A serine in an Asp-Ser-Leu motif, where carrier domains typically attach their phosphopantetheine arm, marks this site on a carrier domain-containing protein from Xenorhabdus. The binder is a nanobody. All structures and changes in binding described here are predictions from a computational model, and none has been observed experimentally.

Target sequence: MNKYISVVCEELSAILFIEKNGIDEKSSLINELGADSLDVIDLSFNLSKKLKITMPTKSVFAHANDILPESCLARLLDGDILTHEGKGLLIHSCYRYTEEQLNAINTLGDVFGETNVHNWASLCQAVCESNGKSADEVIIGEIEKYCSGILAKS

Starting nanobody: QVQLVESGGGSVQAGGSLRLSCAASGSTSSVKTYGWFRQAPGKEREGVAALMVAFLVMYYADSVKGRFTVSLDNAKNTVYLQMNSLKPEDTALYYCAAAVRYSRDFLAPENYDYWGQGTQVTVSA

Numbering runs sequentially along each chain and follows no antibody scheme. The serine is the target's Ser37, and at the start the binder's Met52 rests against it. Further along CDR2, Ala54 and Phe55 hydrogen bond through their backbones to target Ser59, while Phe55 and Val57 meet target Phe112. From CDR3, Tyr102 lies against target Leu38 and Ile41, and Arg104 pairs with target Asp36. The framework joins in too, with hydrogen bonds from the Leu72 backbone to target Asn65 and from Asn74 to target Asp66. Each trial is made on, and compared with, the best design so far, called the parent.

The first trial, L56F in CDR2, is predicted to improve binding greatly. Leucine sits against the target's Phe61, Ala62, Asn65 and Leu108, and phenylalanine keeps those same neighbors, while the binder's Phe55 gains a contact with target Ser37. The larger, flatter side chain probably fills this mostly nonpolar patch between helices more completely. Phe56 is carried forward.

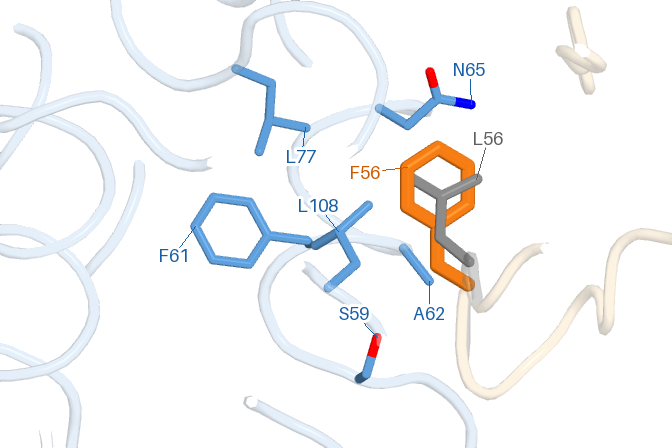
L56F beside target Phe61, Ala62, Asn65 and Leu108, with the old side chain in gray, the new one in orange and target residues in blue. These views use one predicted model apiece and draw its polar contacts as dashes; some don't hold up in repeat predictions, and the text doesn't count them.

Next door, V57T gives a much poorer predicted binder. Threonine touches target Phe112 just as valine does, but the binder's Phe55 loses its contact with target Ser37. The swap trades a methyl group for a hydroxyl, which may be less comfortable against an aromatic ring, although such small changes hardly explain the size of the loss. Valine stays.

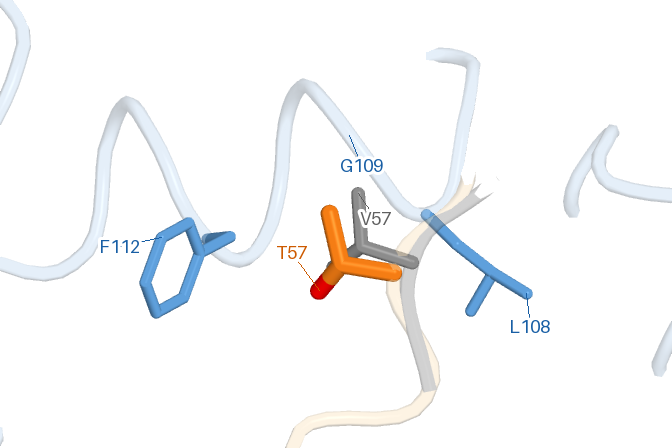
V57T with target Leu108, Gly109 and Phe112.

With F55L, predicted binding is much weaker. In the parent, the Phe55 ring spans target Ser37, Val40 and Ile41 on one helix and Phe112 on another. Leucine keeps the backbone hydrogen bond to target Ser59 and still reaches Phe112, but it lets go of the first helix. Being hydrophobic is apparently insufficient here without the reach to bridge the two.

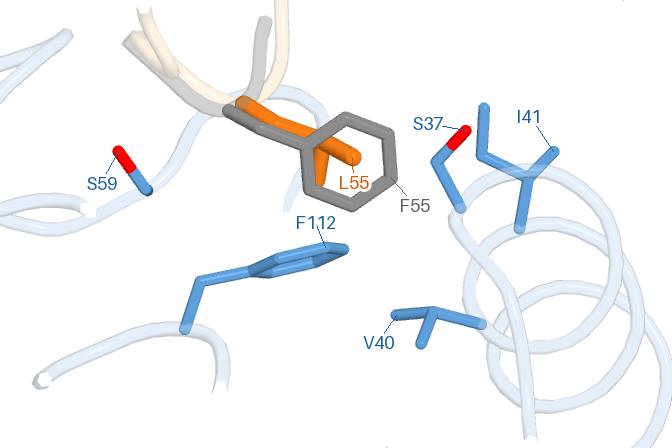
F55L among target Ser37, Val40, Ile41, Ser59 and Phe112.

F56G is strongly disfavored by the calculation. Glycine has no side chain to offer target Phe61, Ala62, Asn65 and Leu108, and the nanobody can no longer be placed on the target with confidence. There are thus no new contacts to interpret, but an emptied patch and a more flexible CDR2 are both plausible causes.

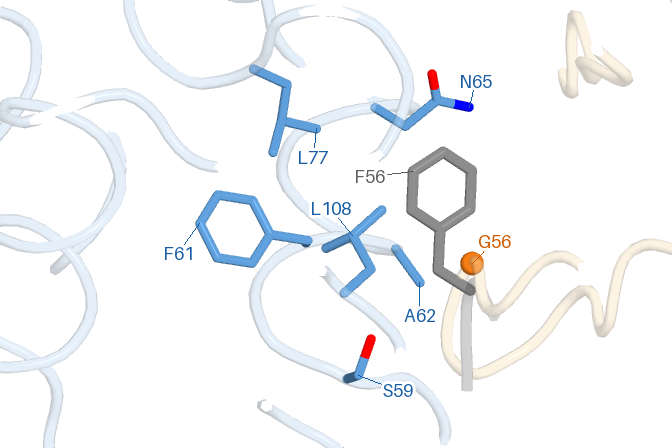
F56G laid onto the parent's pose, with target Phe61, Ala62, Asn65 and Leu108.

In CDR3, R104Y lowers predicted affinity. Arginine forms a salt bridge with target Asp36, whereas tyrosine finds no lasting partner. A long, positively charged side chain suits that loop carboxylate, and losing the pairing is the likely cost. The parent keeps Arg104.

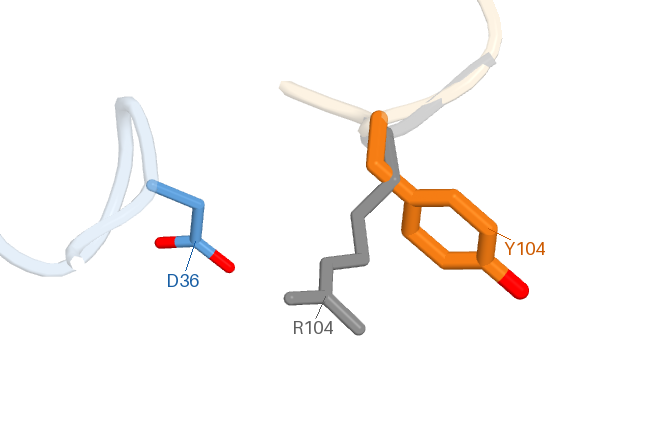
R104Y and target Asp36.

Back in CDR2, M58P is favored by the calculation. In this parent methionine contacts target Leu108, and proline lies against both Leu108 and Asp80. The nearby framework also engages: Tyr60 now leans on target Asp80 and hydrogen bonds to it, and Thr69 meets target Gly79. Proline restricts the backbone, so it may hold the end of CDR2 in a shape that presents the framework to this target loop. The parent now carries L56F/M58P.

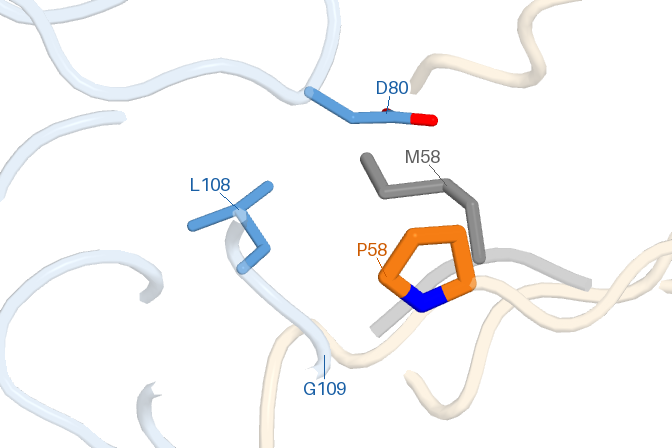
M58P with target Asp80, Leu108 and Gly109.

The double swap S103R/R104P is predicted to impair binding severely. In the parent's CDR3, Ser103 only grazes target Ser37 and Arg104 holds target Asp36, while the variant has no reliable pose. Moving the arginine back one place evidently fails to compensate. The lost salt bridge, the added bulk at 103 and proline's constraint on the loop could each contribute.

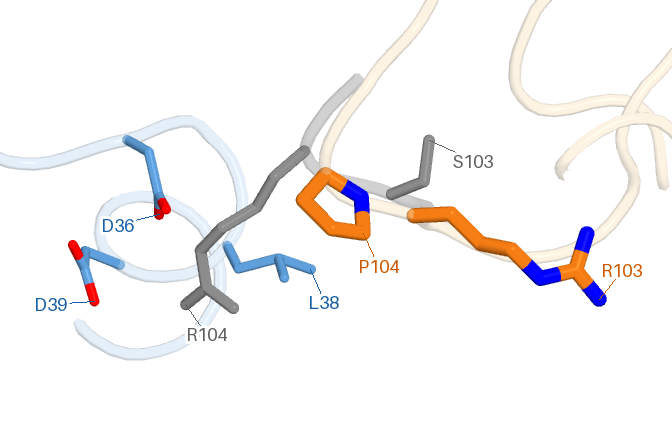
S103R/R104P laid onto the parent's pose, near target Asp36, Leu38 and Asp39.

A54E/S103D leaves predicted binding about the same. Binder residue 54 bonds to target Ser59 backbone to backbone, which glutamate does as well as alanine, and aspartate at 103 brushes target Ser37 as lightly as serine did. Neither original side chain seems to do much at the interface, which would explain why the added charges are tolerated. The swaps are not kept.

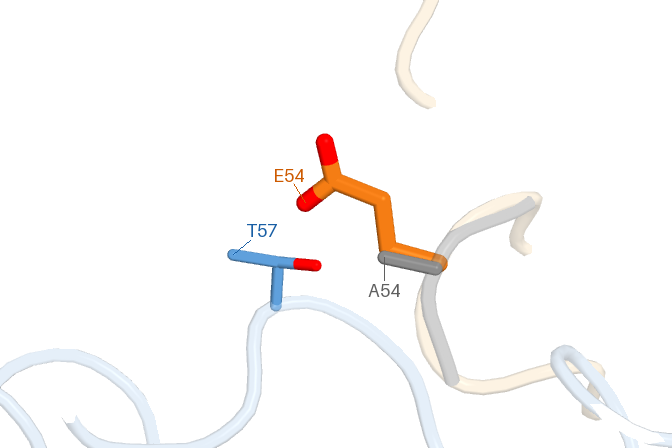
A54E beside target Thr57.

V57T comes up again, now on the parent containing Pro58, and predicted affinity is essentially unchanged. Both valine and threonine contact target Phe112, and this time nothing is lost elsewhere. Since the two parents differ only at 58, proline may steady the loop enough to absorb a swap that was costly before. A substitution's effect can depend on its neighbors. With nothing gained, Val57 remains.

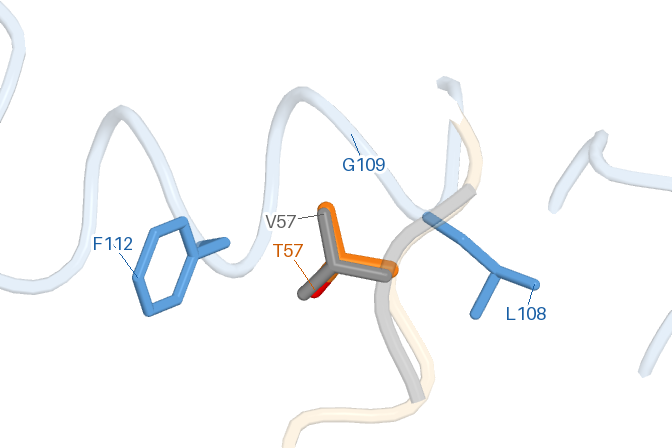
V57T in the Pro58 parent, with target Leu108, Gly109 and Phe112.

F56V makes predicted binding far weaker. The ring's fit against target Phe61, Ala62, Asn65 and Leu108 gives way to a complex too uncertain to read. Valine is nonpolar, but it is short and branches close to the backbone, so it probably cannot reach across a surface that leucine and phenylalanine both cover.

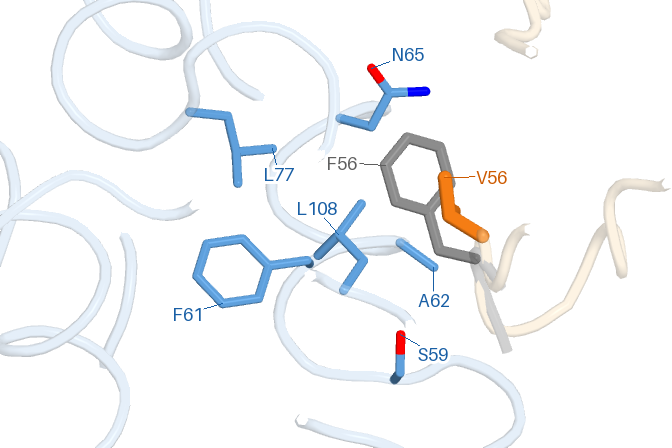
F56V with target Phe61, Ala62, Asn65 and Leu108.

F55V/Y102V, changing CDR2 and CDR3 together, is heavily disfavored by the calculation. Val102 still contacts target Leu38 and Ile41, as tyrosine did. Val55 keeps target Ser59 and Phe112 but loses Ser37, Val40 and Ile41, and the binder's Tyr60 parts from target Asp80. The resemblance to F55L makes position 55 a likely contributor, though the effect of Y102V cannot be separated out.

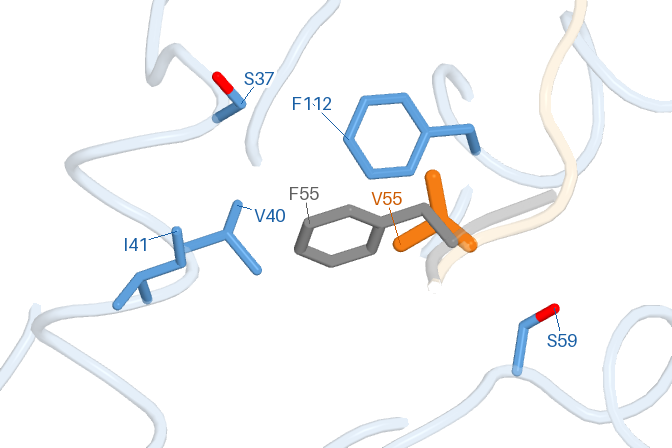
F55V among target Ser37, Val40, Ile41, Ser59 and Phe112.

F56R/R104E yields a far poorer predicted binder. It replaces both the ring against target Phe61 and Leu108 and the partner of target Asp36, and no dependable pose emerges. Either swap could be at fault, since one would bring a charge into a largely nonpolar patch and the other would set a carboxylate opposite a carboxylate.

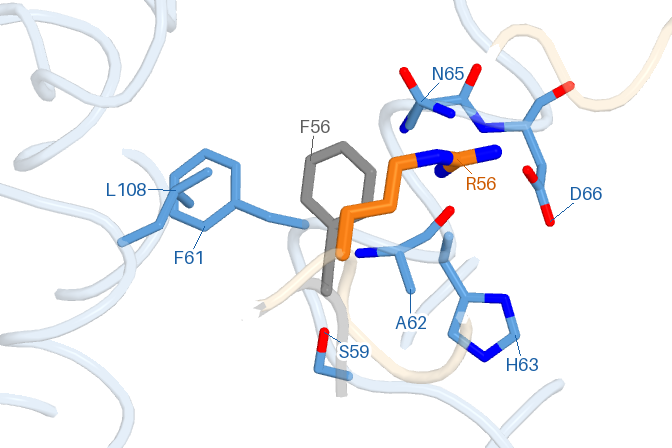
F56R laid onto the parent's pose, with target Phe61, Ala62, Asn65, Asp66 and Leu108.

For F56Y/P58N, predicted affinity is much lower. Tyrosine keeps the phenylalanine's contacts, while asparagine stays against target Asp80 and adds a hydrogen bond to it, but gives up target Leu108. The contacts alone do not account for so large a drop. Burying the tyrosine hydroxyl or releasing proline's hold on the backbone might, and this trial cannot tell them apart.

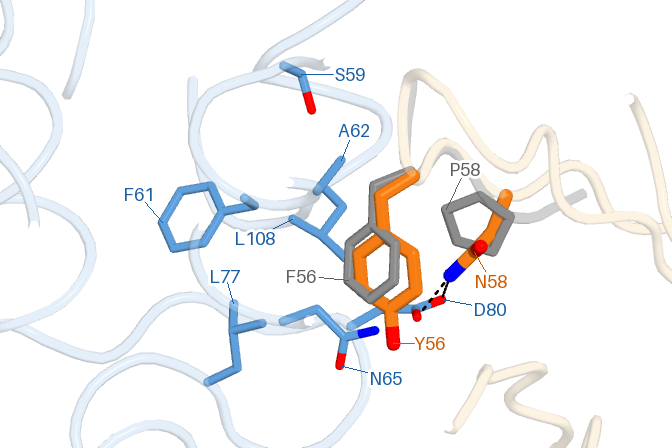
F56Y/P58N with target Phe61, Ala62, Asn65, Asp80 and Leu108.

F55E is predicted to weaken binding sharply. Like leucine and valine, glutamate retains the backbone bond to target Ser59 and the contact with Phe112 while losing Ser37, Val40 and Ile41. The framework loosens as well, with Tyr60 leaving target Asp80 and Asn74 no longer nestling against target Asp66. The failure to bridge the helices again seems central, perhaps compounded by a charge in nonpolar surroundings.

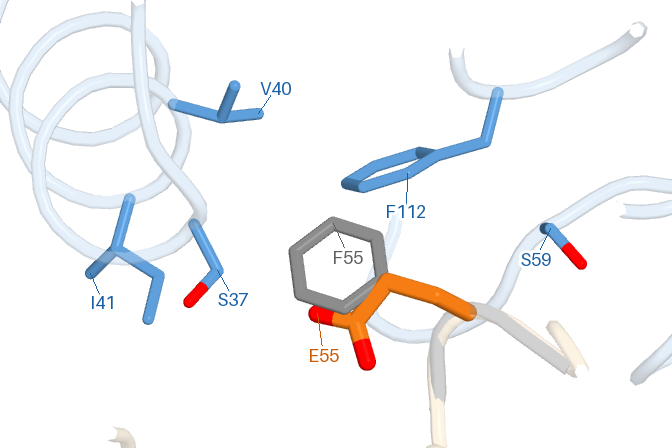
F55E among target Ser37, Val40, Ile41, Ser59 and Phe112.

The calculation strongly disfavors P58V. Where proline touches target Asp80 and Leu108, valine makes no persistent contact, and the binder's Tyr60 loses both its hydrogen bond and its packing with Asp80. Valine is nonpolar and similar in size, so the result supports the idea that proline matters for the backbone shape it imposes.

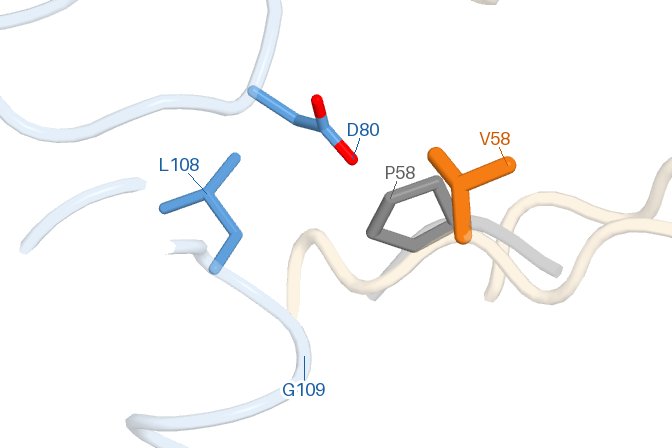
P58V with target Asp80, Leu108 and Gly109.

M52L, near the start of CDR2, makes no appreciable difference to predicted binding. Methionine lies against target Ser37 and Phe112, whereas the shorter leucine only skims Ser37. Those methionine contacts therefore appear to be worth little, even though they involve target residues that the binder's Phe55 also uses. The parent keeps Met52.

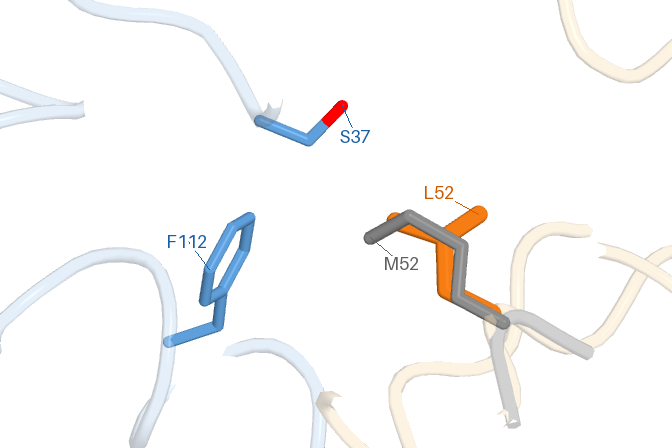
M52L with target Ser37 and Phe112.

T33V/F106Y gives a better predicted binder. Residue 33, in CDR1, has no consistent contact with the target as either threonine or valine. In CDR3, Phe106 hardly reaches target Ser37, but tyrosine, with its added hydroxyl, forms a hydrogen bond to it. That bond is an attractive explanation, although neither swap is tested alone and Val33 could act indirectly by supporting the loops. Both are kept.

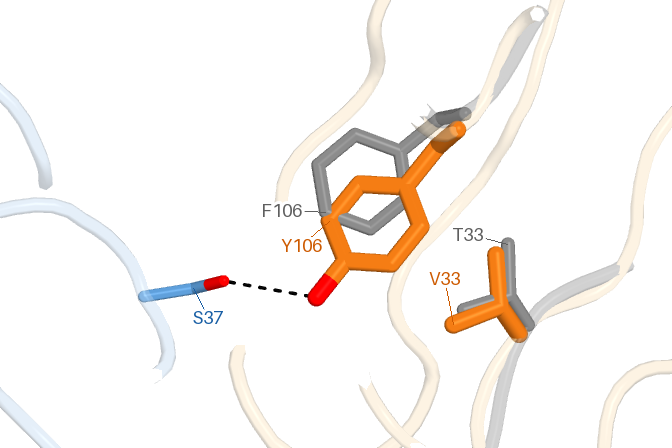
T33V/F106Y, with target Ser37.

The best design overall is therefore T33V/L56F/M58P/F106Y. Its predicted binding is much stronger than the starting nanobody's, and its interface is modelled with confidence.

Final nanobody: QVQLVESGGGSVQAGGSLRLSCAASGSTSSVKVYGWFRQAPGKEREGVAALMVAFFVPYYADSVKGRFTVSLDNAKNTVYLQMNSLKPEDTALYYCAAAVRYSRDYLAPENYDYWGQGTQVTVSA

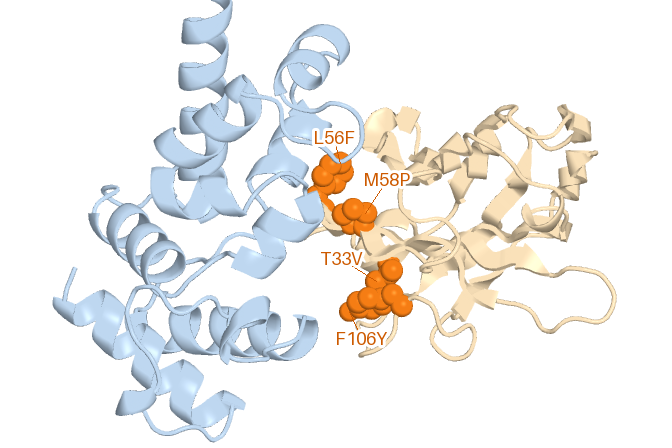
The whole final complex, with the target in pale blue, the binder in pale orange and the side chains that differ from the start as orange spheres.

Above all, the predictions favor a pair of phenylalanines in the binder's CDR2. Phe55 bridges target Val40 and Ile41 to Phe112, and Phe56 covers target Phe61, Ala62, Asn65 and Leu108, with the adjoining binder backbone hydrogen bonded to target Ser59. Proline is preferred at 58, where it accompanies a hydrogen bond from framework Tyr60 to target Asp80. In CDR3, the predictions favor arginine at 104 opposite target Asp36, and tyrosine at 106 within reach of target Ser37, the latter tested only together with Val33.

Binder positions 52, 54 and 103 show some latitude, while valine is the safer choice at 57 because threonine is tolerated only in the Pro58 parent. The calculations argue against smaller or charged side chains in place of either CDR2 ring, against replacing Pro58, and against removing the positive charge that faces the target's Asp36.